Scientist: The target is a bacterial helix-turn-helix transcriptional regulator: MPATKSAYAQLEDVVGCKWSVSVLCAVAAGINRPGALERHIKGISTKVLSERLRKLTAFGLLAKHVFTELPPRTEYALTPNGLKLVSIIEQIKLLEGEIRSSETEMAALAARPQRQSTP

The starting design is an antibody Fv: VH: EVQLLESGGGLVQPGGSLRLSCAASGFTVRDNGMTWVRQAPGKGLEWVSSIRAYDGTTYYADSVKGRFTISRDNSKNTLYLQMNSLRAEDTAVYYCAKILKGVILGVLIDLWGRGTLVTVSS VL: DIQMTQSPSSLSASVGDRVTITCRASQSIKGYLNWYQQKPGKAPKLLIYAADVLQSGVPSRFSGSGSGTDFTLTISSLQPEDFATYYCQQDKTPSATFGQGTKLEIK

The predicted pose of the binder on its target:
């Protein structure tokens, strides 16, 4: 059943790839030229960044725009699906924060003095 | 706080000129697309003009091409709309608006100003 | 230019009603569709973008759907504060266009 690996398998691949989420979030923050992205995302090579941009564009999460100037300027923008994925990523960040708050509460409860009468 | 504050509206005769200003705070106008949208009294929203982030490419509605000029002064963090050869049908509240980062060619507005009224009347 | 047509132009509904507003584009805009809410005397505010993504702070009773040429905004249980005019707007092209608006009145 090859069709079952369609959109979900592709999205899982995108989210699971190193730096893909970083690229999407950087574009969402307005850092949308390849050179600026490379400087912003520490550790990414030019080759890997180019591959990520191509892949994200092919999946329909980014749109590539080439503007006529000298030299030509290339910029990437979020598509509607890219905007939707970024909103999901932001919800994941909020959930992570809620999980950390619960861990902080659990750590605080564990640090409270306990009665010595407990076994 | 992220804010947009329009000024420069008022009463002007047909054929006259008016310059609207929009002071932005909490973000940089150069780094965002910016747009003007107008609303005639009791009427719907009409897109007027946009200026793109960074390179400043401008776009105009057919109804205002050749008469209106959108511009920005990045040093003052201010958007402008120069309106020339004004007509009665240009009477509207003019909203300054910010385009969401990450959107280059579209007009996805995530922040609106309070608007400034322009009245073109004899 | 891409023309946006909203339906209905106005409607009246009671608190608690489910309300649906439609928007049709003259050609495919894929998912490049935004919804704005405007209360009397106020500036518009972004409600939904990318056809179905709620803007931060928008109540979950609002939802959007559609793709291509046909889009809907739904309010699942109308509240008194939802009295407003609603606009769809395409942003597939730099020459954005708004629908003519739908005025929602609360009975």
């Amino acid at each position: 059943m090859p069709a079952t690996k369609s959109a979900y398998a592709q999205l899982e691949d995108v989210v699971g790839c190193k730096w893909s989420v970083s690229v999407l979030c950087a574009v969402a923050a307005g850092i949308n030229r390849p050179g600026a992205l490379e400087r912003h995302i520490k550790g990414i090579s030019t080759k890997v960044l180019s591959e990520r941009l191509r892949k994200l564009t092919a999946f329909g999460l980014l749109a590539k725009h080439v503007f006529t100037e000298l030299p030509p300027r290339t910029e990437y923008a979020l598509t509607p699906n890219g905007l939707k994925l970024v909103s999901i990523i932001e919800q994941i960040k909020l959930l992570e924060g809620e999980i950390r708050s619960s861990e902080t509460e659990m750590a605080a409860l564990a640090a409270r003095p306990q009665r010595q009468s407990t076994p | 706080e992220v804010q947009l504050l329009e000024s420069g509206g008022g009463l002007v005769q047909p054929g006259g000129s008016l310059r609207l200003s929009c002071a932005a705070s909490g973000f940089t106008v150069r780094d965002n697309g910016m747009t003007w949208v107008r609303q005639a009294p009791g009427k719907g929203l009409e897109w007027v003009s946009s200026i793109r982030a960074y390179d400043g490419t401008t776009y105009y509605a057919d109804s205002v091409k050749g008469r209106f000029t959108i511009s920005r002064d990045n040093s003052k963090n201010t958007l402008y709309l120069q309106m020339n050869s004004l007509r009665a049908e240009d009477t509207a509240v003019y909203y300054c608006a910010k385009i969401l980062k990450g959107v280059i060619l579209g007009v996805l507005i995530d922040l609106w100003g309070r608007g400034t009224l322009v009245t073109v009347s004899s | 230019d891409i023309q946006m047509t909203q339906s209905p132009s106005s409607l009246s509904a009671s608190v608690g009603d489910r309300v649906t507003i439609t928007c049709r584009a003259s050609q495919s805009i894929k998912g490049y569709l935004n919804w704005y809410q405007q209360k009397p005397g106020k500036a518009p505010k972004l409600l939904i973008y990318a056809a179905d993504v709620l803007q931060s702070g928008v109540p979950s009773r609002f939802s959007g759907s559609g793709s291509g040429t046909d889009f809907t905004l739904t309010i699942s249980s109308l509240q008194p504060e939802d009295f407003a005019t609603y606009y769809c707007q395409q942003d597939k092209t730099p020459s954005a266009t708004f629908g003519q608006g739908t005025k929602l009145e609360i009975k």

How does it sit, numbering each chain sequentially rather than by an antibody scheme?

Colleague: Every structure and change in binding here is computed, not measured. In CDR-H3, VH Gly102 makes a backbone-to-backbone hydrogen bond with target strand residue Leu78, while VH Ile104 and Leu105 cover the neighbouring surface. VL rests against a target helix carrying Pro80, Leu83 and Lys84. Salt bridges join VH Asp55 to target Arg73 and VL Asp52 to target Lys84. This is our template, meaning the best design so far.

Scientist: Take VH p.Tyr54Phe + VL p.Tyr32Phe. The first tyrosine grazes target Gly30, and the second rests on Pro80. Is the mutant tighter or looser than the template?

Colleague: Much looser in prediction, with no reliable pose. Both replacements remove only a hydroxyl, so one or both hydroxyls may matter.

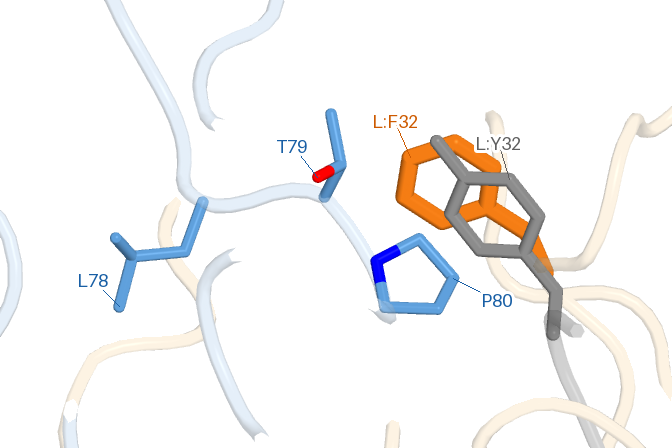
VL p.Tyr32Phe near target Leu78, Thr79 and Pro80, with the old side chain gray, the new orange and target residues blue. These views use one predicted model apiece and draw its polar contacts as dashes; only those that persist from model to model count as bonds in the text.

Scientist: VL Ala50 touches target Pro80, and VL Asp52 pairs with target Lys84. Does VL p.Ala50Ile + p.Asp52Tyr enhance affinity?

Colleague: No, predicted affinity is greatly diminished, and the placement is uncertain. Crowding at the helix or losing the charge pair could be responsible.

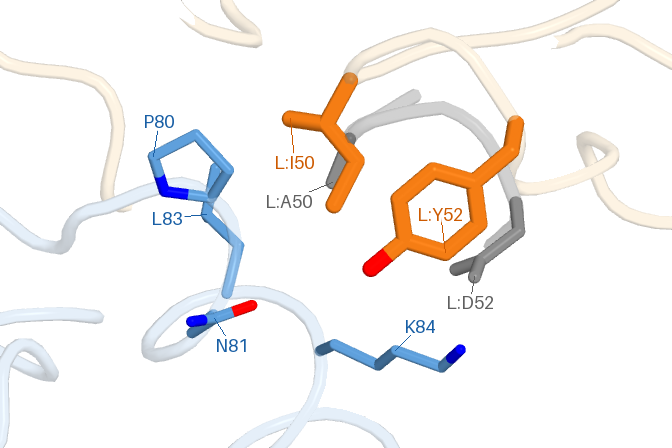
VL p.Ala50Ile + p.Asp52Tyr near target Pro80, Leu83 and Lys84.

Scientist: Is VL p.Gly31Leu + p.Tyr49Phe harmful or helpful? The glycine brushes target Pro80, and the framework tyrosine lies against Leu83.

Colleague: Harmful, as modelled, and no dependable pose emerges. Leucine may restrict the loop, or the tyrosine's hydroxyl may be missed.

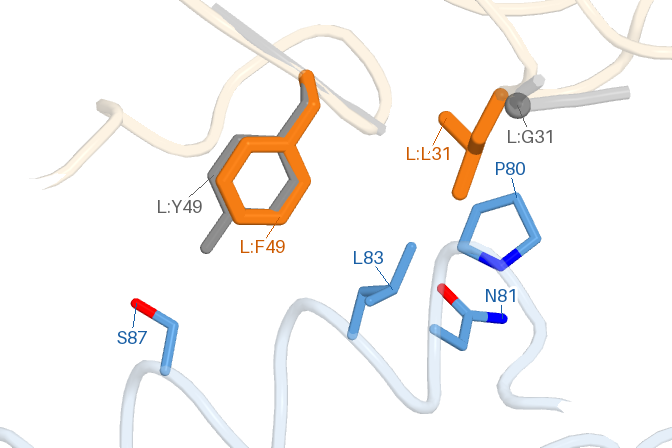
VL p.Gly31Leu + p.Tyr49Phe near target Pro80, Leu83 and Ser87.

Scientist: VL p.Tyr32Trp + p.Ala50Tyr changes two residues touching target Pro80. Would it be preferred?

Colleague: No, the template is predicted to bind far better. The mutant cannot be placed reliably, perhaps because two enlarged side chains compete for room around one proline.

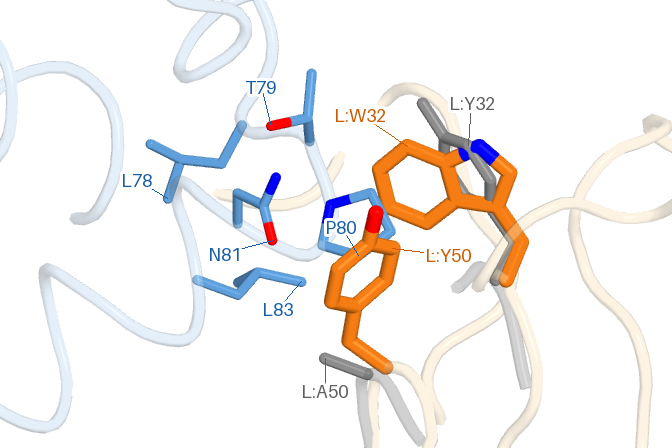
VL p.Tyr32Trp + p.Ala50Tyr laid onto the template's pose, near target Thr79, Pro80 and Leu83.

Scientist: How does VL p.Lys30Ser + p.Lys92Tyr stack up? Neither lysine steadily touches the target.

Colleague: Far behind on computed binding, without a trustworthy pose. The contacts don't explain this loss.

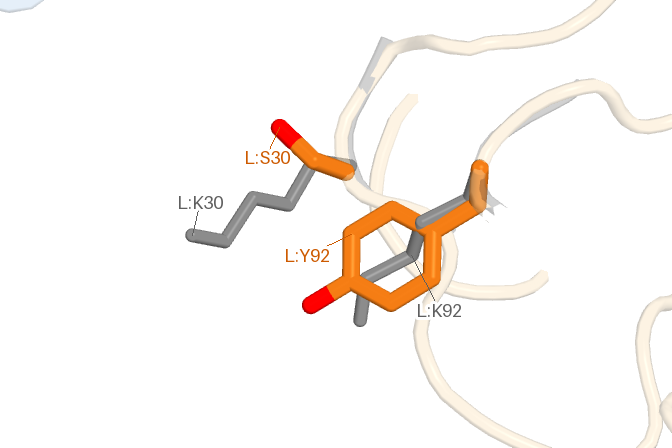
VL p.Lys30Ser + p.Lys92Tyr, with no target residue close enough to draw.

Scientist: VH Val103 skims target Leu83, which VL Tyr49 leans on. Could VH p.Val103Asp + VL p.Tyr49Arg tighten the hold?

Colleague: No, the predicted hold is far looser and the pose unresolved. Placing charges beside a hydrophobic leucine is probably costly.

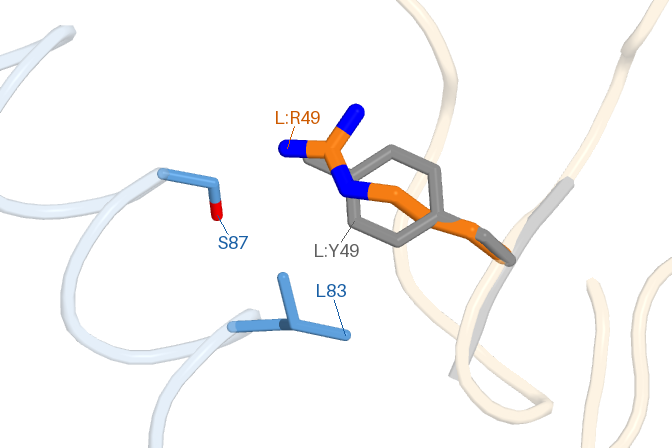
VL p.Tyr49Arg laid onto the template's pose, near target Leu83 and Ser87.

Scientist: VL p.Lys30Ser + p.Asp52Ser replaces a lysine lacking steady contacts and the partner of target Lys84. Tighter or looser?

Colleague: Much looser, by prediction, with no clear placement. Serine cannot keep the salt bridge, though the lysine replacement also appears in an earlier weakened mutant and may contribute.

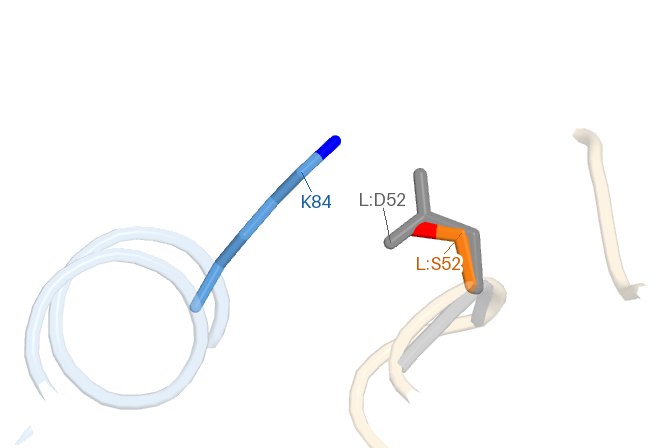
VL p.Asp52Ser laid onto the template's pose, near target Lys84.

Scientist: Does VH p.Val103Asp + VL p.Tyr32Phe enhance affinity? The valine grazes target Leu83, and the tyrosine meets Pro80.

Colleague: No, computed affinity falls sharply, and the pose is doubtful. Each replacement has now fared badly in two pairings, but neither is seen alone.

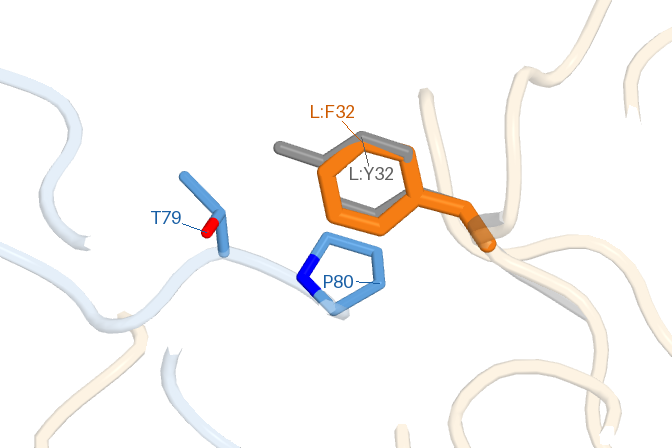
VL p.Tyr32Phe laid onto the template's pose, near target Thr79 and Pro80.

Scientist: VH Ile104 contacts target Asn32 and Ala77, while VH Leu105 covers target His65 and Phe67. Is VH p.Ile104Val + p.Leu105Met harmful or helpful?

Colleague: Helpful in prediction, and this becomes the template. VH Val104 keeps target Ala77 and trades Asn32 for His65 and Phe67, which VH Met105 also touches. VL Ala50 gains target Leu83. The smaller valine and flexible methionine may seat the loop better on the strands, though their contributions can't be separated.

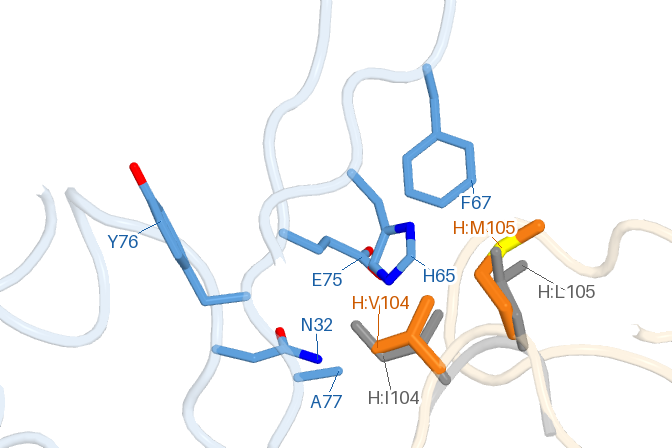
VH p.Ile104Val + p.Leu105Met near target Asn32, His65, Phe67 and Ala77.

Scientist: Would VH p.Tyr54Asn + p.Met105His be preferred? The tyrosine brushes target Gly30 and Arg33, and the methionine lies on His65 and Phe67.

Colleague: No, neither design is predicted to bind better, so the template stays. VH Asn54 grazes target Gly30, and VH His105 retains both rings. Some packing elsewhere disappears, including VH Val104 on target His65, yet both replaced positions seem fairly tolerant.

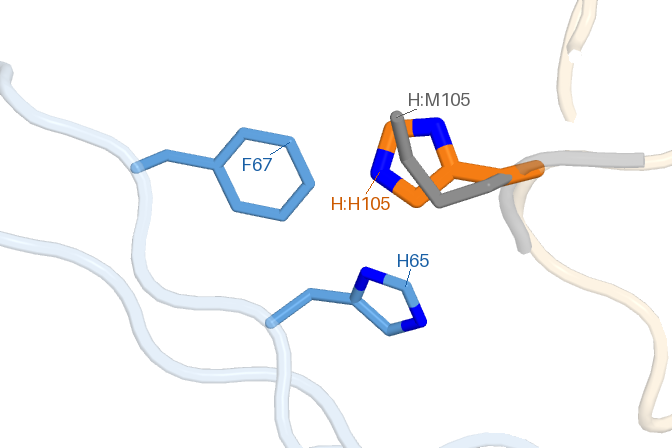
VH p.Met105His near target His65 and Phe67.

Scientist: VH Val103 now skims target Ala77, and VL Ser95 has no lasting contact. How does VH p.Val103Gln + VL p.Ser95Pro compare?

Colleague: Ahead on predicted binding, so both replacements join the template. VH Gln103 lightly touches target Asn32, Ala77 and Leu83, VL Pro95 makes no steady contact, and VH Met105 loses its packing against target Phe67. These contacts don't explain the gain, although proline might stiffen CDR-L3.

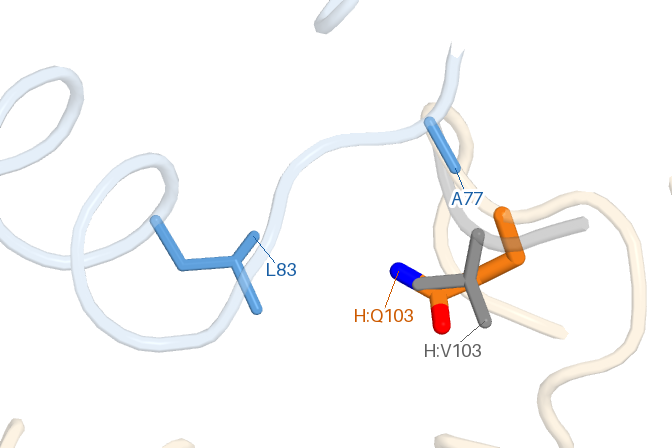
VH p.Val103Gln near target Ala77 and Leu83.

Scientist: Could VH p.Val104Leu + VL p.Asp52Tyr give a tighter hold? The valine sits against target His65, Phe67 and Ala77, and the aspartate bridges to Lys84.

Colleague: No, a looser hold is expected. VH Leu104 keeps the rings but loses target Ala77, while VL Tyr52 touches target Lys84 without a salt bridge. Either loss could account for it.

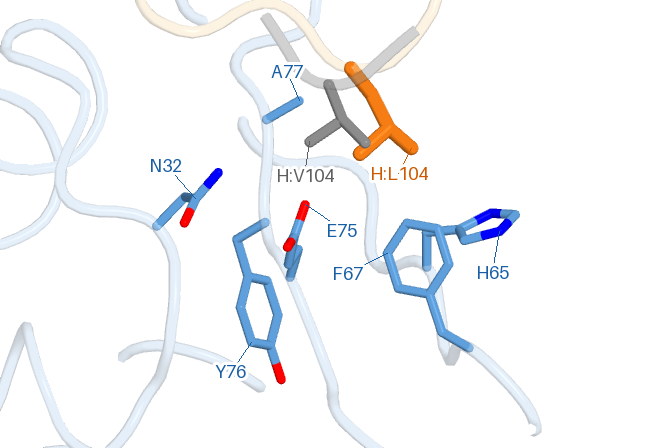
VH p.Val104Leu near target His65, Phe67 and Ala77.

Scientist: VH Gly102 bonds to target Leu78, and VL Ala50 nestles among target Pro80, Leu83 and Lys84. Is VH p.Gly102Ile + VL p.Ala50Glu tighter or looser?

Colleague: Far looser, as computed, with no credible pose. Both sites probably lie too close to the target for larger side chains, even a glutamate that might pair with lysine.

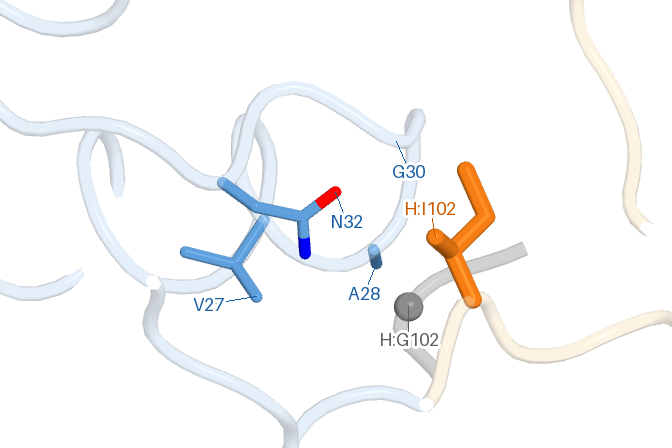
VH p.Gly102Ile laid onto the template's pose, near target Val27, Ala28, Gly30 and Asn32.

Scientist: Does VH p.Met105Asn + VL p.Gly31Leu enhance affinity? The methionine now only grazes target His65, and the glycine Pro80.

Colleague: No, predicted affinity is diminished. VH Asn105 brushes target His65 and Phe67, and VL Leu31 presses on target Pro80, but VL Ala50 loses target Leu83. The new leucine may nudge VL off the helix, or asparagine may suit the rings poorly.

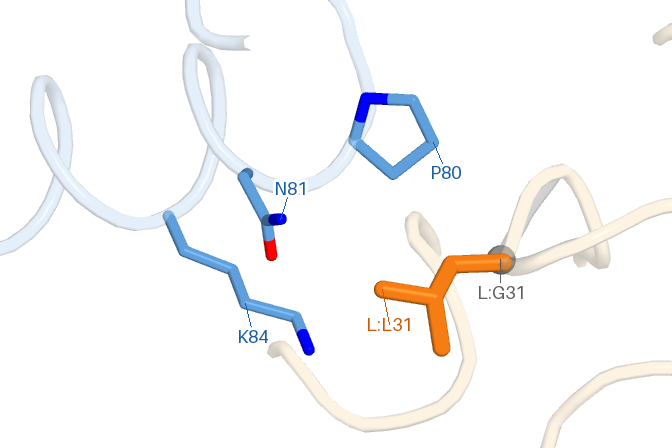
VL p.Gly31Leu near target Pro80, Asn81 and Lys84.

Scientist: VL Tyr32 lies on target Pro80, and VL Val53 on target Lys84. Does VL p.Tyr32Leu + p.Val53Pro harm or help?

Colleague: It harms the modelled complex greatly, leaving the pose uncertain. Leucine lacks the aromatic face that suits target Pro80, and the new proline may distort CDR-L2.

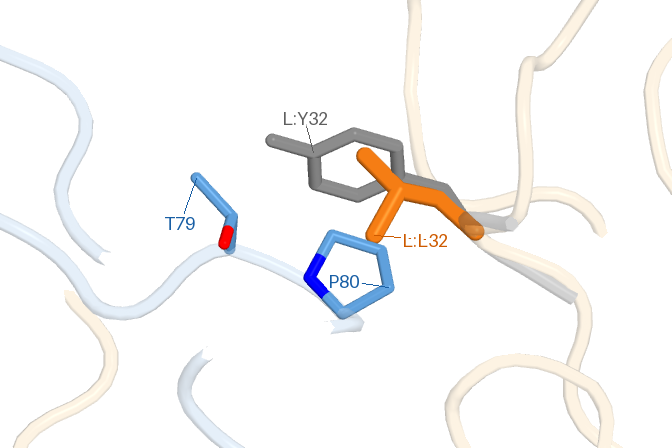
VL p.Tyr32Leu laid onto the template's pose, near target Thr79 and Pro80.

Scientist: Would VL p.Tyr32Arg + p.Val53Thr, at those same contacts with target Pro80 and Lys84, be preferred?

Colleague: No, the template is expected to bind far better. The mutant sits differently, with VL Arg32 on target Ala29 and VL Thr53 on target Arg33. More polar side chains may fail to anchor VL on the helix.

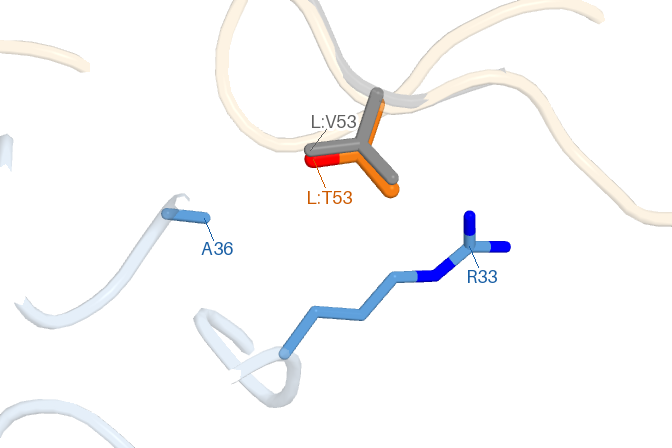
VL p.Val53Thr near target Arg33 and Ala36, with the template laid onto the mutant's pose.

Scientist: How does VH p.Gly102Leu + p.Leu108Phe stack up? The glycine bonds to target Leu78, and the leucine skims Leu83.

Colleague: Far behind in predicted binding, with no reliable placement. Both mutants that enlarge VH Gly102 fare badly, suggesting that a side chain obstructs the backbone's approach, though each carries another replacement.

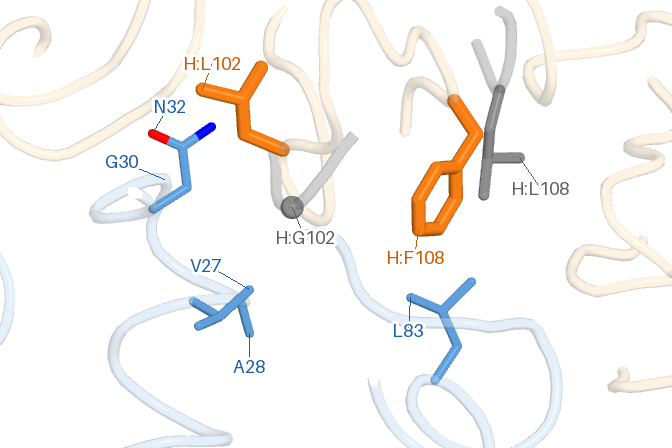
VH p.Gly102Leu + p.Leu108Phe near target Val27, Ala28, Asn32 and Leu83.

Scientist: Which design is best overall?

Colleague: The one carrying VH p.Val103Gln + p.Ile104Val + p.Leu105Met and VL p.Ser95Pro. Its predicted binding is far better than the starting design's, with moderate confidence in the interface. Its sequence is: VH: EVQLLESGGGLVQPGGSLRLSCAASGFTVRDNGMTWVRQAPGKGLEWVSSIRAYDGTTYYADSVKGRFTISRDNSKNTLYLQMNSLRAEDTAVYYCAKILKGQVMGVLIDLWGRGTLVTVSS VL: DIQMTQSPSSLSASVGDRVTITCRASQSIKGYLNWYQQKPGKAPKLLIYAADVLQSGVPSRFSGSGSGTDFTLTISSLQPEDFATYYCQQDKTPPATFGQGTKLEIK

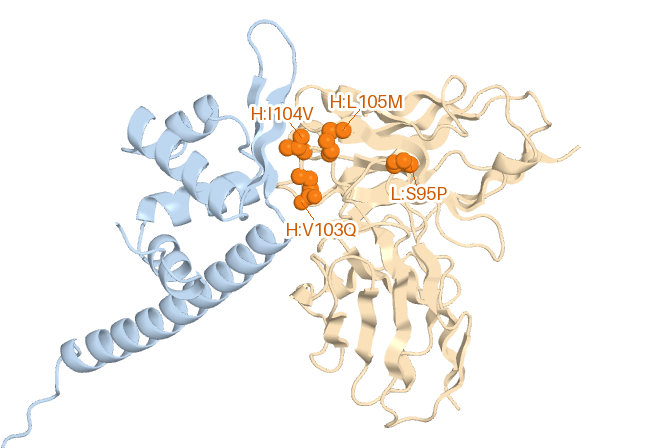
The whole final complex, target pale blue and binder pale orange, with side chains that differ from the start as orange spheres.

Scientist: What does this target want from a binder?

Colleague: On the strands, the predictions favor glycine at VH 102, bonded to target Leu78, and a compact hydrophobic residue at VH 104, reaching target His65, Phe67 and Ala77. VH 103 accommodates glutamine, and VH 105 methionine or histidine. The salt bridges from VH Arg52 and Asp55 to target Glu75 and Arg73 are present but untested.

On the helix, they favor tyrosines at VL 32 and 49 against target Pro80 and Leu83, a small alanine at VL 50, and VL Asp52 and Val53 around target Lys84.

They argue against bulk at VH 102, VL 31 or VL 50, new charges beside target Leu83, and giving up the salt bridge to target Lys84. Since all the replacements come in pairs, each preference at a single position remains an inference.